Engineer: The target is a bacterial 3-oxoacyl-[acyl-carrier-protein] reductase: MFNLDGRVALVTGGSRGIGKAVVEGLARAGAKVAFVYRSSKEAADAMVSELAEQNFETFAIQGDVSSKDDAERIVAEVVEKWERIDILVNNAGIIKDGLLATMEKEDWQAVIDTNLTGVYNFAQSVMRQMMSQRYGRIISVSSVAAEFGNQGQVNYAASKGGIQGLTRCLATEVGRRNITVNAVAPGFIETDMTVAVRNAAEGEIKKRISVRRLGKPEDIANAVVFLASEEAGYVTGHVLTVDGGLTLGGF

The starting nanobody, numbered sequentially, is: EVQLVESGGGLVQPGGSLTLSCAASGFTVGSATMAWYRQAPGKKRELVAGVLPLDILFYMDSVKGRFTISRDNAKNSVYLQMNSLRAEDTAVYYCAAYLPGSDSPEYWGQGTLVTVSS

This is the structural model for those sequences.
């Protein structure tokens, strides 16, 4: 449906979880996909090999999204290899939870640097390329945590809320160059717990989520593929909640 | 460094009650999946109850209606209120924490012994 043939995508945090599903979804839609991983070269290499067996063209690059120098290097490597970047997916993130009253400044700063500054680093680094192409799709993974409170996550929620503000503002700056800027806010995704816990909690999960199941990484990837498509060109500045109805309240 | 410290175990008669506590340091319990496990003599460790993010609580069938799990974010602690205790509830009880994206608990406490006996 949403054909990405001829498109080049860059995905941060692409070696596991939602990021991995996003890389796979974009590749299956026809894109050439570069993805950034932080530390596990073995997982990244295995993923590239797996996708190559399906005739998908992917490329893994090691980097720290909180480093502007890394972001610039990574973008330059992608442009050198494939001569364009059409789609940027900012998915890399970390969690360093703590109550505000006792939160260490280092935990605050680490989360802001990775989850929010990392989005800025990559968005800025692709901007010249996308503006010259007169085509771009910037999609950032936010969270439902930005939309309602969860104790112990002031840094995470601030970073994910900052992504939403950045999304809206940047969209107004770049729309005339056929660049859209959107975010996806995932709800509860099944990679966050063991099979035993999922089975034991199934009844309670069904009560809290209207579609009566946890989200899968593919549920998020499908939303990203849509937002990355030509067909989504009138959608910009939007935060798309993909949570099965979790944030709508009790069921 | 992450640490989980259980307390509150002891000897209690059948039908009695105990409250177990798990004090956490090195992370915040409020956004984690936290669980209680138990291991009876000669048996493998089994899941008892837990709390997911957004305070979604769950209980194994063997303890539903008798045990209540709760979380106190101000004290960074998780509790297991055990009522109507039976001899088969005798076990070492462990507090466990899950890292995001992990298929198994990453952190375990040392355990606290609960003995239900006349």
């Amino acid at each position: 449906m949403f054909n990405l043939d001829g498109r080049v995508a860059l995905v941060t945090g692409g070696s596991r979880g939602i990021g991995k599903a996003v890389v796979e979804g974009l590749a299956r839609a026809g894109a050439k996909v570069a993805f950034v991983y932080r530390s596990s070269k073995e997982a990244a290499d295995a993923m590239v090999s797996e996708l190559a067996e399906q005739n998908f063209e992917t490329f893994a690059i090691q980097g720290d999204v909180s480093s502007k120098d890394d972001a610039e290097r990574i973008v330059a490597e992608v442009v050198e290899k494939w001569e364009r970047i059409d789609i940027l997916v900012n998915n890399a993130g970390i969690i360093k939870d703590g109550l505000l009253a006792t939160m260490e400044k280092e935990d605050w700063q680490a989360v802001i640097d990775t989850n929010l500054t990392g989005v800025y680093n990559f968005a800025q680094s692709v901007m010249r390329q996308m503006m010259s192409q007169r085509y771009g799709r910037i999609i950032s993974v936010s969270s439902v945590a930005a939309e309602f409170g969860n104790q112990g996550q002031v840094n995470y929620a601030a970073s994910k809320g900052g992504i939403q503000g950045l999304t809206r503002c940047l969209a107004t700056e770049v729309g005339r160059r056929n660049i859209t800027v959107n975010a996806v806010a995932p709800g509860f995704i099944e990679t966050d717990m063991t099979v035993a816990v999922r089975n034991a909690a199934e009844g309670e999960i069904k009560k809290r989520i209207s579609v009566r199941r946890l989200g899968k990484p593919e549920d998020i990837a499908n939303a990203v593929v849509f937002l990355a498509s030509e067909e989504a060109g009138y959608v910009t500045g939007h935060v798309l909640t993909v949570d099965g109805g979790l944030t709508l309240g009790g069921f | 460094e992450v640490q989980l410290v259980e307390s509150g175990g002891g000897l209690v008669q059948p039908g009695g009650s105990l409250t177990l506590s798990c004090a956490a340091s090195g992370f915040t319990v409020g956004s984690a999946t936290m669980a209680w496990y138990r291991q009876a003599p000669g048996k493998k460790r089994e899941l008892v109850a837990g709390v997911l993010p957004l305070d979604i609580l769950f209980y194994m069938d063997s303890v539903k209606g008798r045990f209540t799990i709760s979380r106190d974010n101000a004290k960074n602690s998780v509790y297991l209120q055990m009522n109507s205790l039976r001899a088969e509830d005798t076990a070492v009880y462990y507090c466990a924490a899950y890292l995001p994206g992990s298929d198994s608990p990453e952190y375990w406490g040392q355990g606290t012994l609960v003995t239900v006996s006349s």

Analyst: All structures and binding outcomes here are computed, not measured.

Engineer: Any binding penalty from changing the binder's P to G at position 53 and F to L at 58?

Analyst: Yes, a predicted penalty. Both sit in CDR2, but neither this design nor the starting one docks reliably, so contacts cannot explain it.

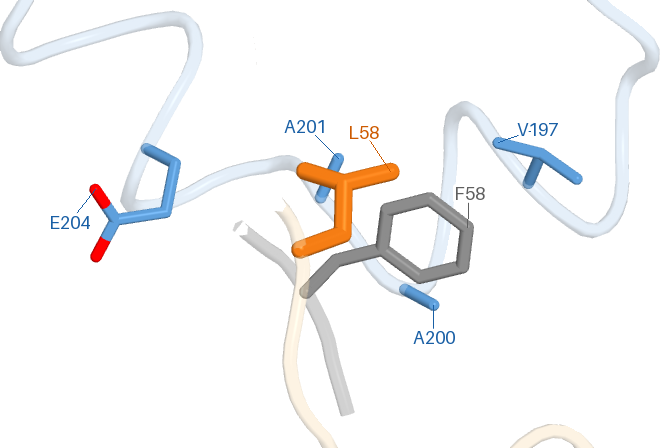
F to L at 58 (old side chain gray, new orange) near target V197, A200 and A201 (blue). Each close-up shows one of several predicted models, with close polar atoms joined by dashes; the description keeps to bonds found in a majority of the models.

Engineer: Which way does affinity move with T to V at position 33, P to F at 53 and F to Y at 58?

Analyst: Downward, as modelled. The placement of these CDR1 and CDR2 residues is uncertain, as is the cause.

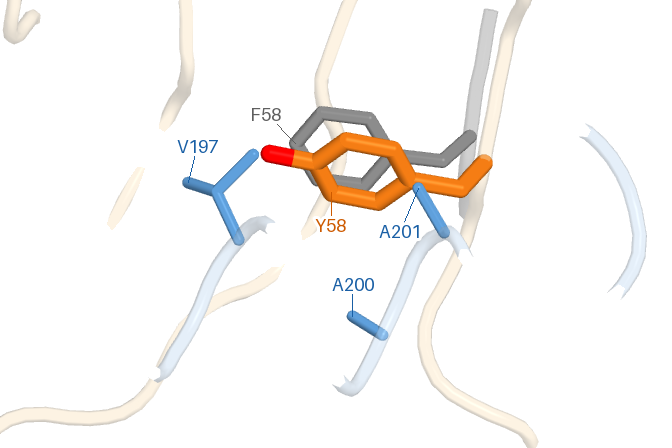
F to Y at 58 near target V197, A200 and A201.

Engineer: Do L to T at position 52 and L to N at 57 improve recognition?

Analyst: No, predicted recognition worsens. Losing hydrophobic CDR2 surface may hurt, though no dependable structure supports that.

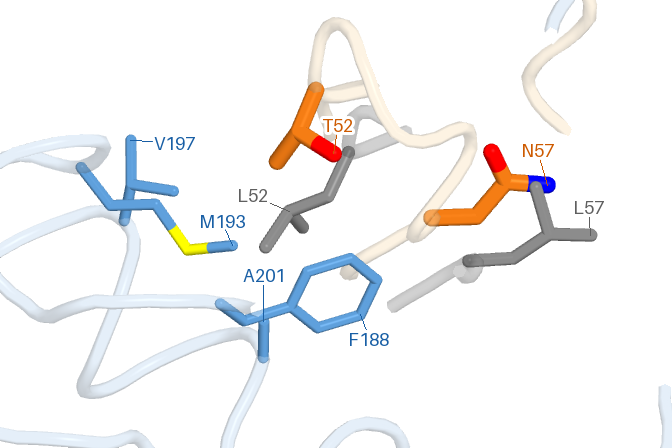
L to T at 52 and L to N at 57, with target F188, M193 and V197.

Engineer: Any penalty from P to G at position 53, I to T at 56 and L to F at 57?

Analyst: Yes, weaker binding is expected from these CDR2 replacements, with the interface still unresolved.

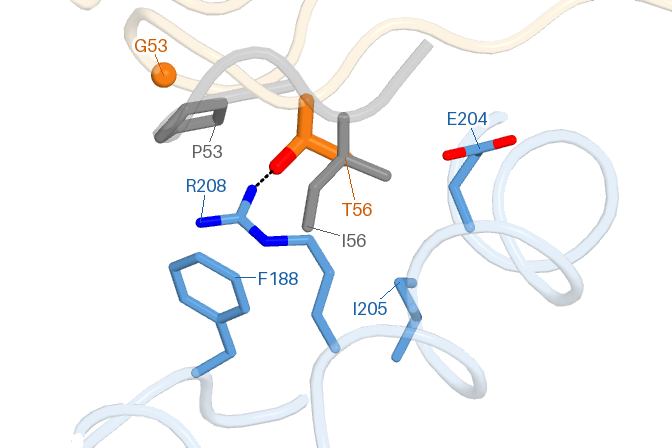
I to T at 56 and P to G at 53, with target F188, E204 and R208.

Engineer: Where does affinity go with L to I at position 52, I to D at 56 and G to H at 101?

Analyst: Down, in the prediction. This design alters CDR2 and CDR3 and offers no trustworthy contacts to interpret.

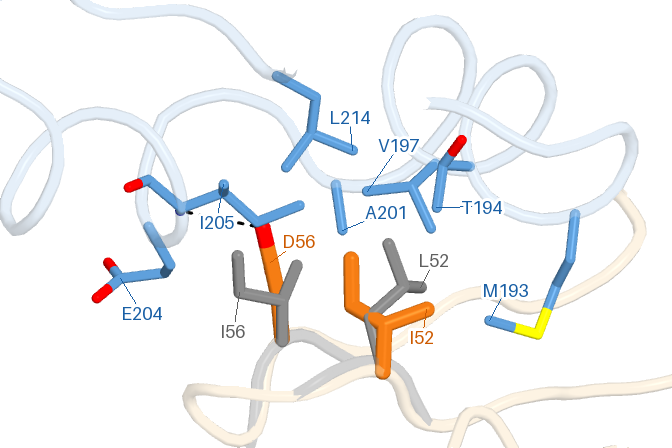
I to D at 56 and L to I at 52, with the parent overlaid on the new pose near target M193, E204 and I205.

Engineer: Is recognition better with S to T at position 31 and L to F at 57?

Analyst: No, predicted recognition is about the same and docking stays uncertain. The starting sequence remains the parent.

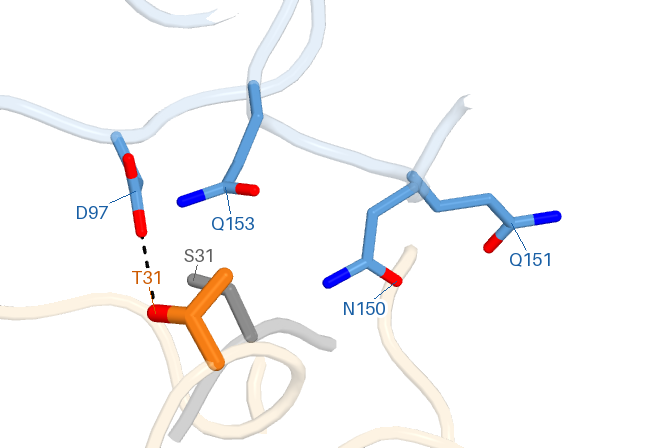
S to T at 31 near target D97, Q151 and Q153.

Engineer: Any cost to T to H at position 28 and G to S at 30?

Analyst: None; it's a predicted bonus, and this becomes the parent. A credible pose emerges: in CDR1, H28 rests against target D97 and G98, while S30 hydrogen-bonds to the target's Q151 backbone. Together they may anchor CDR1 to these loops.

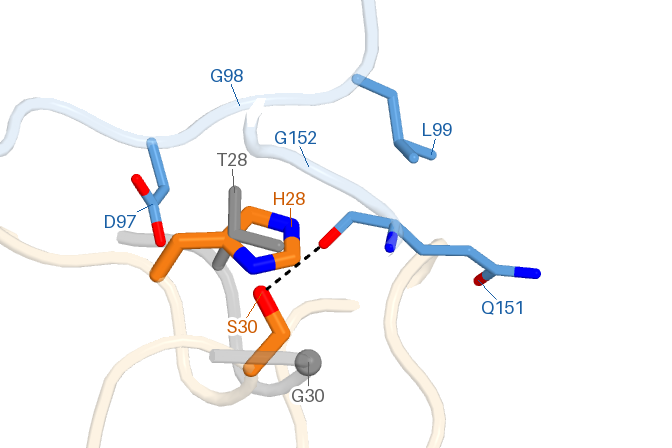
T to H at 28 and G to S at 30, with target D97, G98 and Q151.

Engineer: How does affinity respond to I to F at position 56, L to I at 57 and G to Q at 101?

Analyst: Computed affinity rises, and all three carry forward. F56 keeps the contacts with target F188, E204 and R208 and adds I205, I209 and L246, suggesting the ring better fills a hydrophobic patch. Residue 57 still only grazes target E204. Q101 retains a backbone hydrogen bond to target R16 and also meets I95.

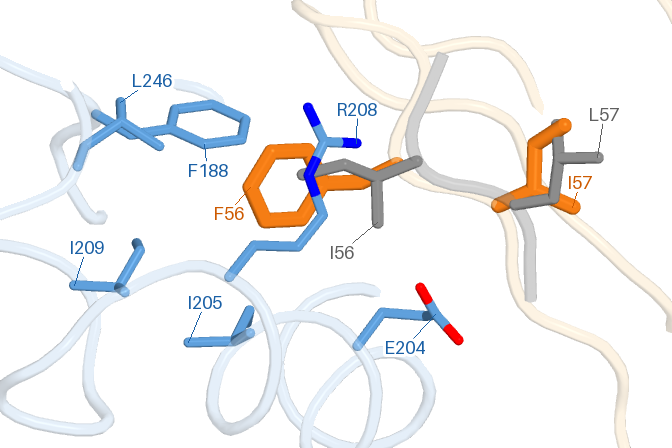
I to F at 56 and L to I at 57, with target F188, I205, I209 and L246.

Engineer: Does recognition improve with H to T at position 28, F to Y at 58 and Y to A at 98?

Analyst: No, predicted recognition worsens sharply and the pose becomes unreliable. In the parent, H28 engages target D97 and G98, F58 covers target V197, A200 and A201, and Y98 lies along target D192 to T194. Disrupting any of these could be responsible.

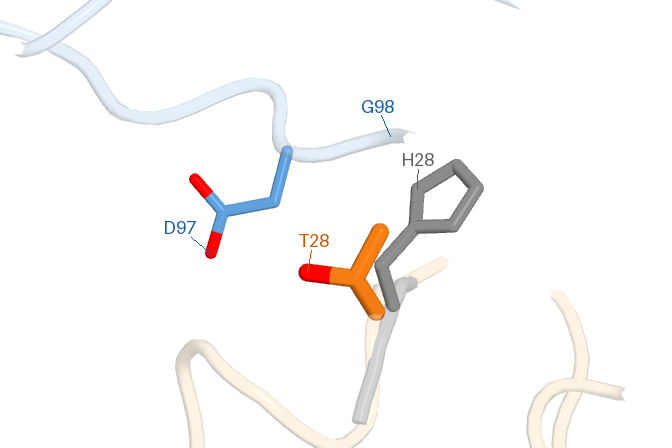
H to T at 28, overlaid on the parent's pose near target D97 and G98.

Engineer: Any penalty from I to L at position 57 and Y to L at 98?

Analyst: Yes, a modelled one. Residue 57 still skims target E204, but L98 only brushes target D192, giving up M193 and T194. Leucine probably lacks the ring's reach. Hydrogen bonds to target Q153 and R16 also disappear.

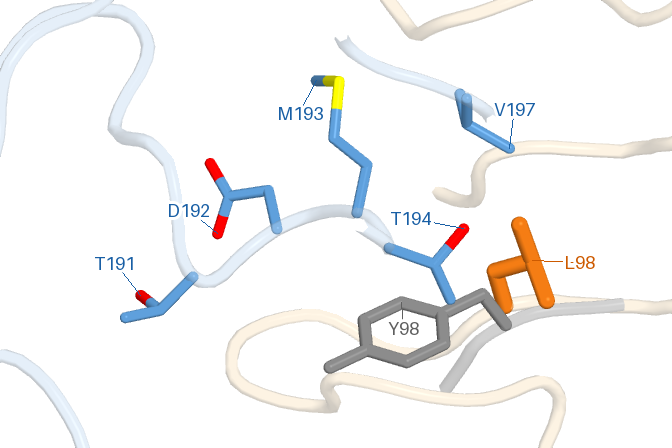
Y to L at 98 near target D192, M193 and T194.

Engineer: Which direction does affinity take with F to W at position 58 and Y to S at 98?

Analyst: Steeply downward, as predicted, with no reliable docking. Tryptophan may crowd the target helix around A200, while serine is probably too small to replace tyrosine.

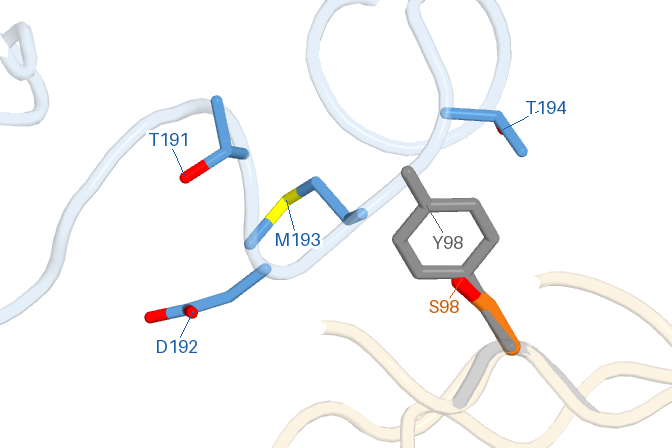
Y to S at 98, overlaid on the parent's pose near target D192, M193 and T194.

Engineer: Do F to R at position 27 and P to R at 105 improve recognition?

Analyst: Yes, predicted recognition improves greatly, giving a new parent. Direct contacts hardly explain it: neither old residue touched the target steadily, R105 still doesn't, and R27 only grazes target I95. The loops may settle differently, since binder S31 trades a hydrogen bond with target Q153 for one with D97, binder P100 meets target I95, and Q101 bonds to the target's G93 backbone.

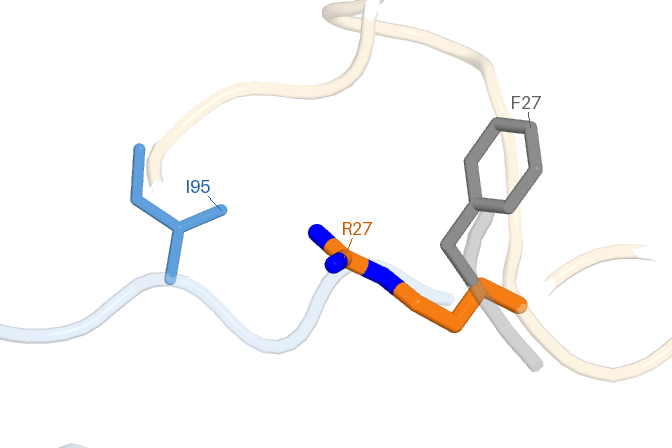
F to R at 27 near target I95.

Engineer: Any cost to L to F at position 52, Y to A at 98 and Q to Y at 101?

Analyst: Yes, a large predicted cost. F52 leaves target F188, A98 keeps only a glancing contact, and Y101 exchanges hydrogen bonds to the target's G93 and I95 backbone for one to Y156. Binder L54 and D55 also lose their backbone bonds to target R208, perhaps because added bulk displaces CDR2.

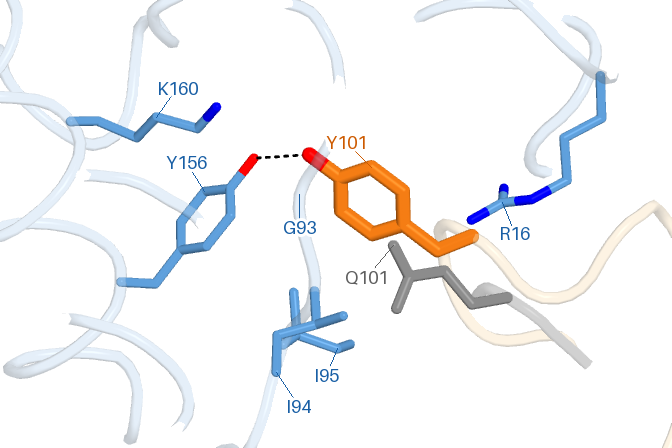
Q to Y at 101 near target G93, I95 and Y156.

Engineer: Where does affinity move with F to M at position 58 and Y to M at 98?

Analyst: Downward, as computed. M58 loses target V197, while M98 trades target D192 for V197. Flexible chains may fit these surfaces less snugly than flat rings.

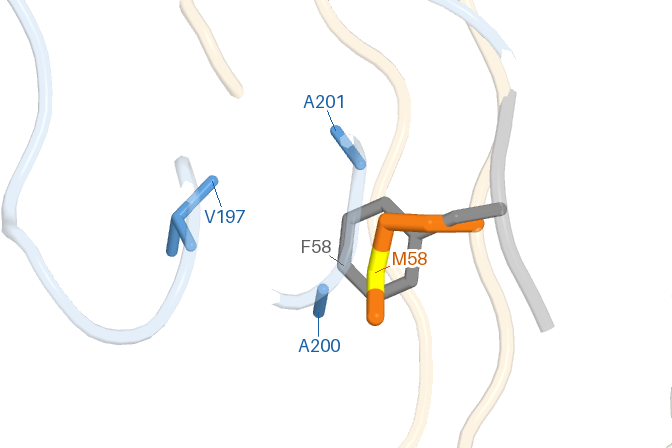
F to M at 58 near target V197, A200 and A201.

Engineer: Is recognition improved by P to Y at position 53 and S to G at 104?

Analyst: Yes, it improves in the prediction, and both are kept. Y53 preserves proline's contact with target F188 and adds a hydrogen bond to Q153, so a ring with a polar tip seems to suit this spot. In CDR3, G104 newly brushes target D192 and may contribute too.

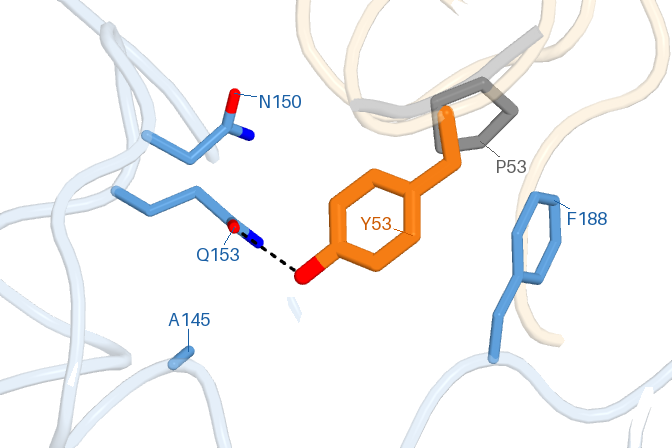
P to Y at 53 near target Q153 and F188.

Engineer: Any penalty from S to T at position 30 and L to Y at 99?

Analyst: None predicted, and no bonus either, so the parent stays. T30 keeps the bond to the target's Q151 backbone but swaps its D97 hydrogen bond for packing against D97 and G152, possibly an even trade. Residue 99 loses only a faint contact with target D192.

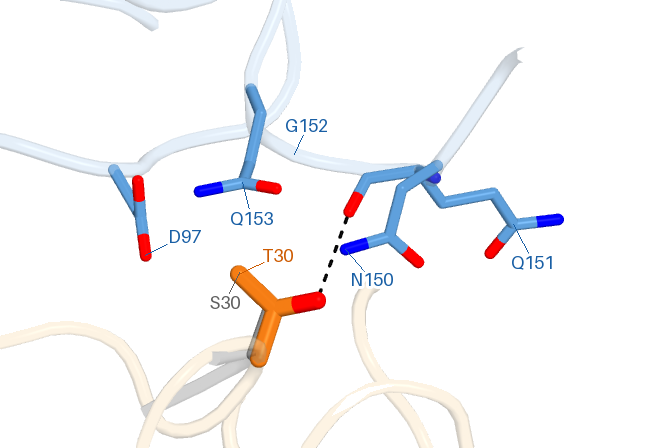
S to T at 30 near target D97, Q151 and G152.

Engineer: Which way does affinity go with F to M at position 58 and D to T at 103?

Analyst: Far down, as modelled. M58 touches the same target residues as F58, T103 loses light contacts with target R16 and D192, and binder Y53 loses its bond to target Q153. These changes don't fully explain so large a drop.

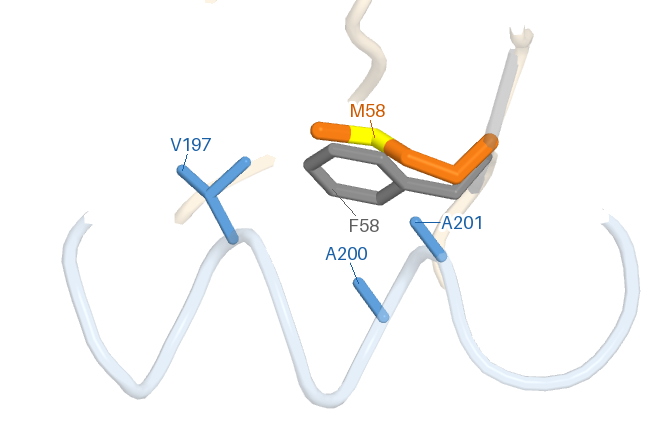
F to M at 58 beside target V197, A200 and A201.

Engineer: Which design is best overall?

Analyst: The one carrying R27, H28, S30, Y53, F56, I57, Q101, G104 and R105, predicted to bind far better than the start: EVQLVESGGGLVQPGGSLTLSCAASGRHVSSATMAWYRQAPGKKRELVAGVLYLDFIFYMDSVKGRFTISRDNAKNSVYLQMNSLRAEDTAVYYCAAYLPQSDGREYWGQGTLVTVSS

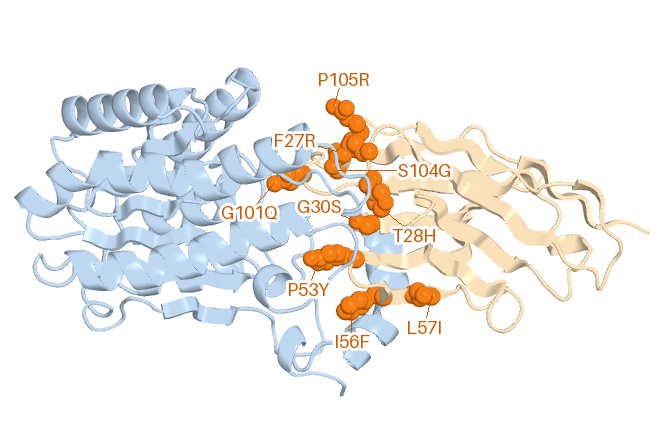
The final complex, with the target pale blue, the binder pale orange and replaced side chains as orange spheres.

Engineer: What does this target want from a binder?

Analyst: The predictions favor a polar CDR1, with H28 against target D97 and G98, and small hydroxyl side chains at 30 and 31 for hydrogen bonds around target D97 and Q151. In CDR2 they favor hydrophobic surface: L52, Y53 and F56 around target F188, F58 against target V197, A200 and A201, and a backbone placed to bond with target R208. In CDR3, they favor aromatic Y98 on target M193 and T194, and polar Q101 reaching the target's G93 and I95 backbone. The binder's R27 and R105 are favored as a pair, for unclear reasons.

They argue against replacing binder L52, F58 or Y98. Every design that does so fares worse, although each includes other replacements, so no single residue's share is established.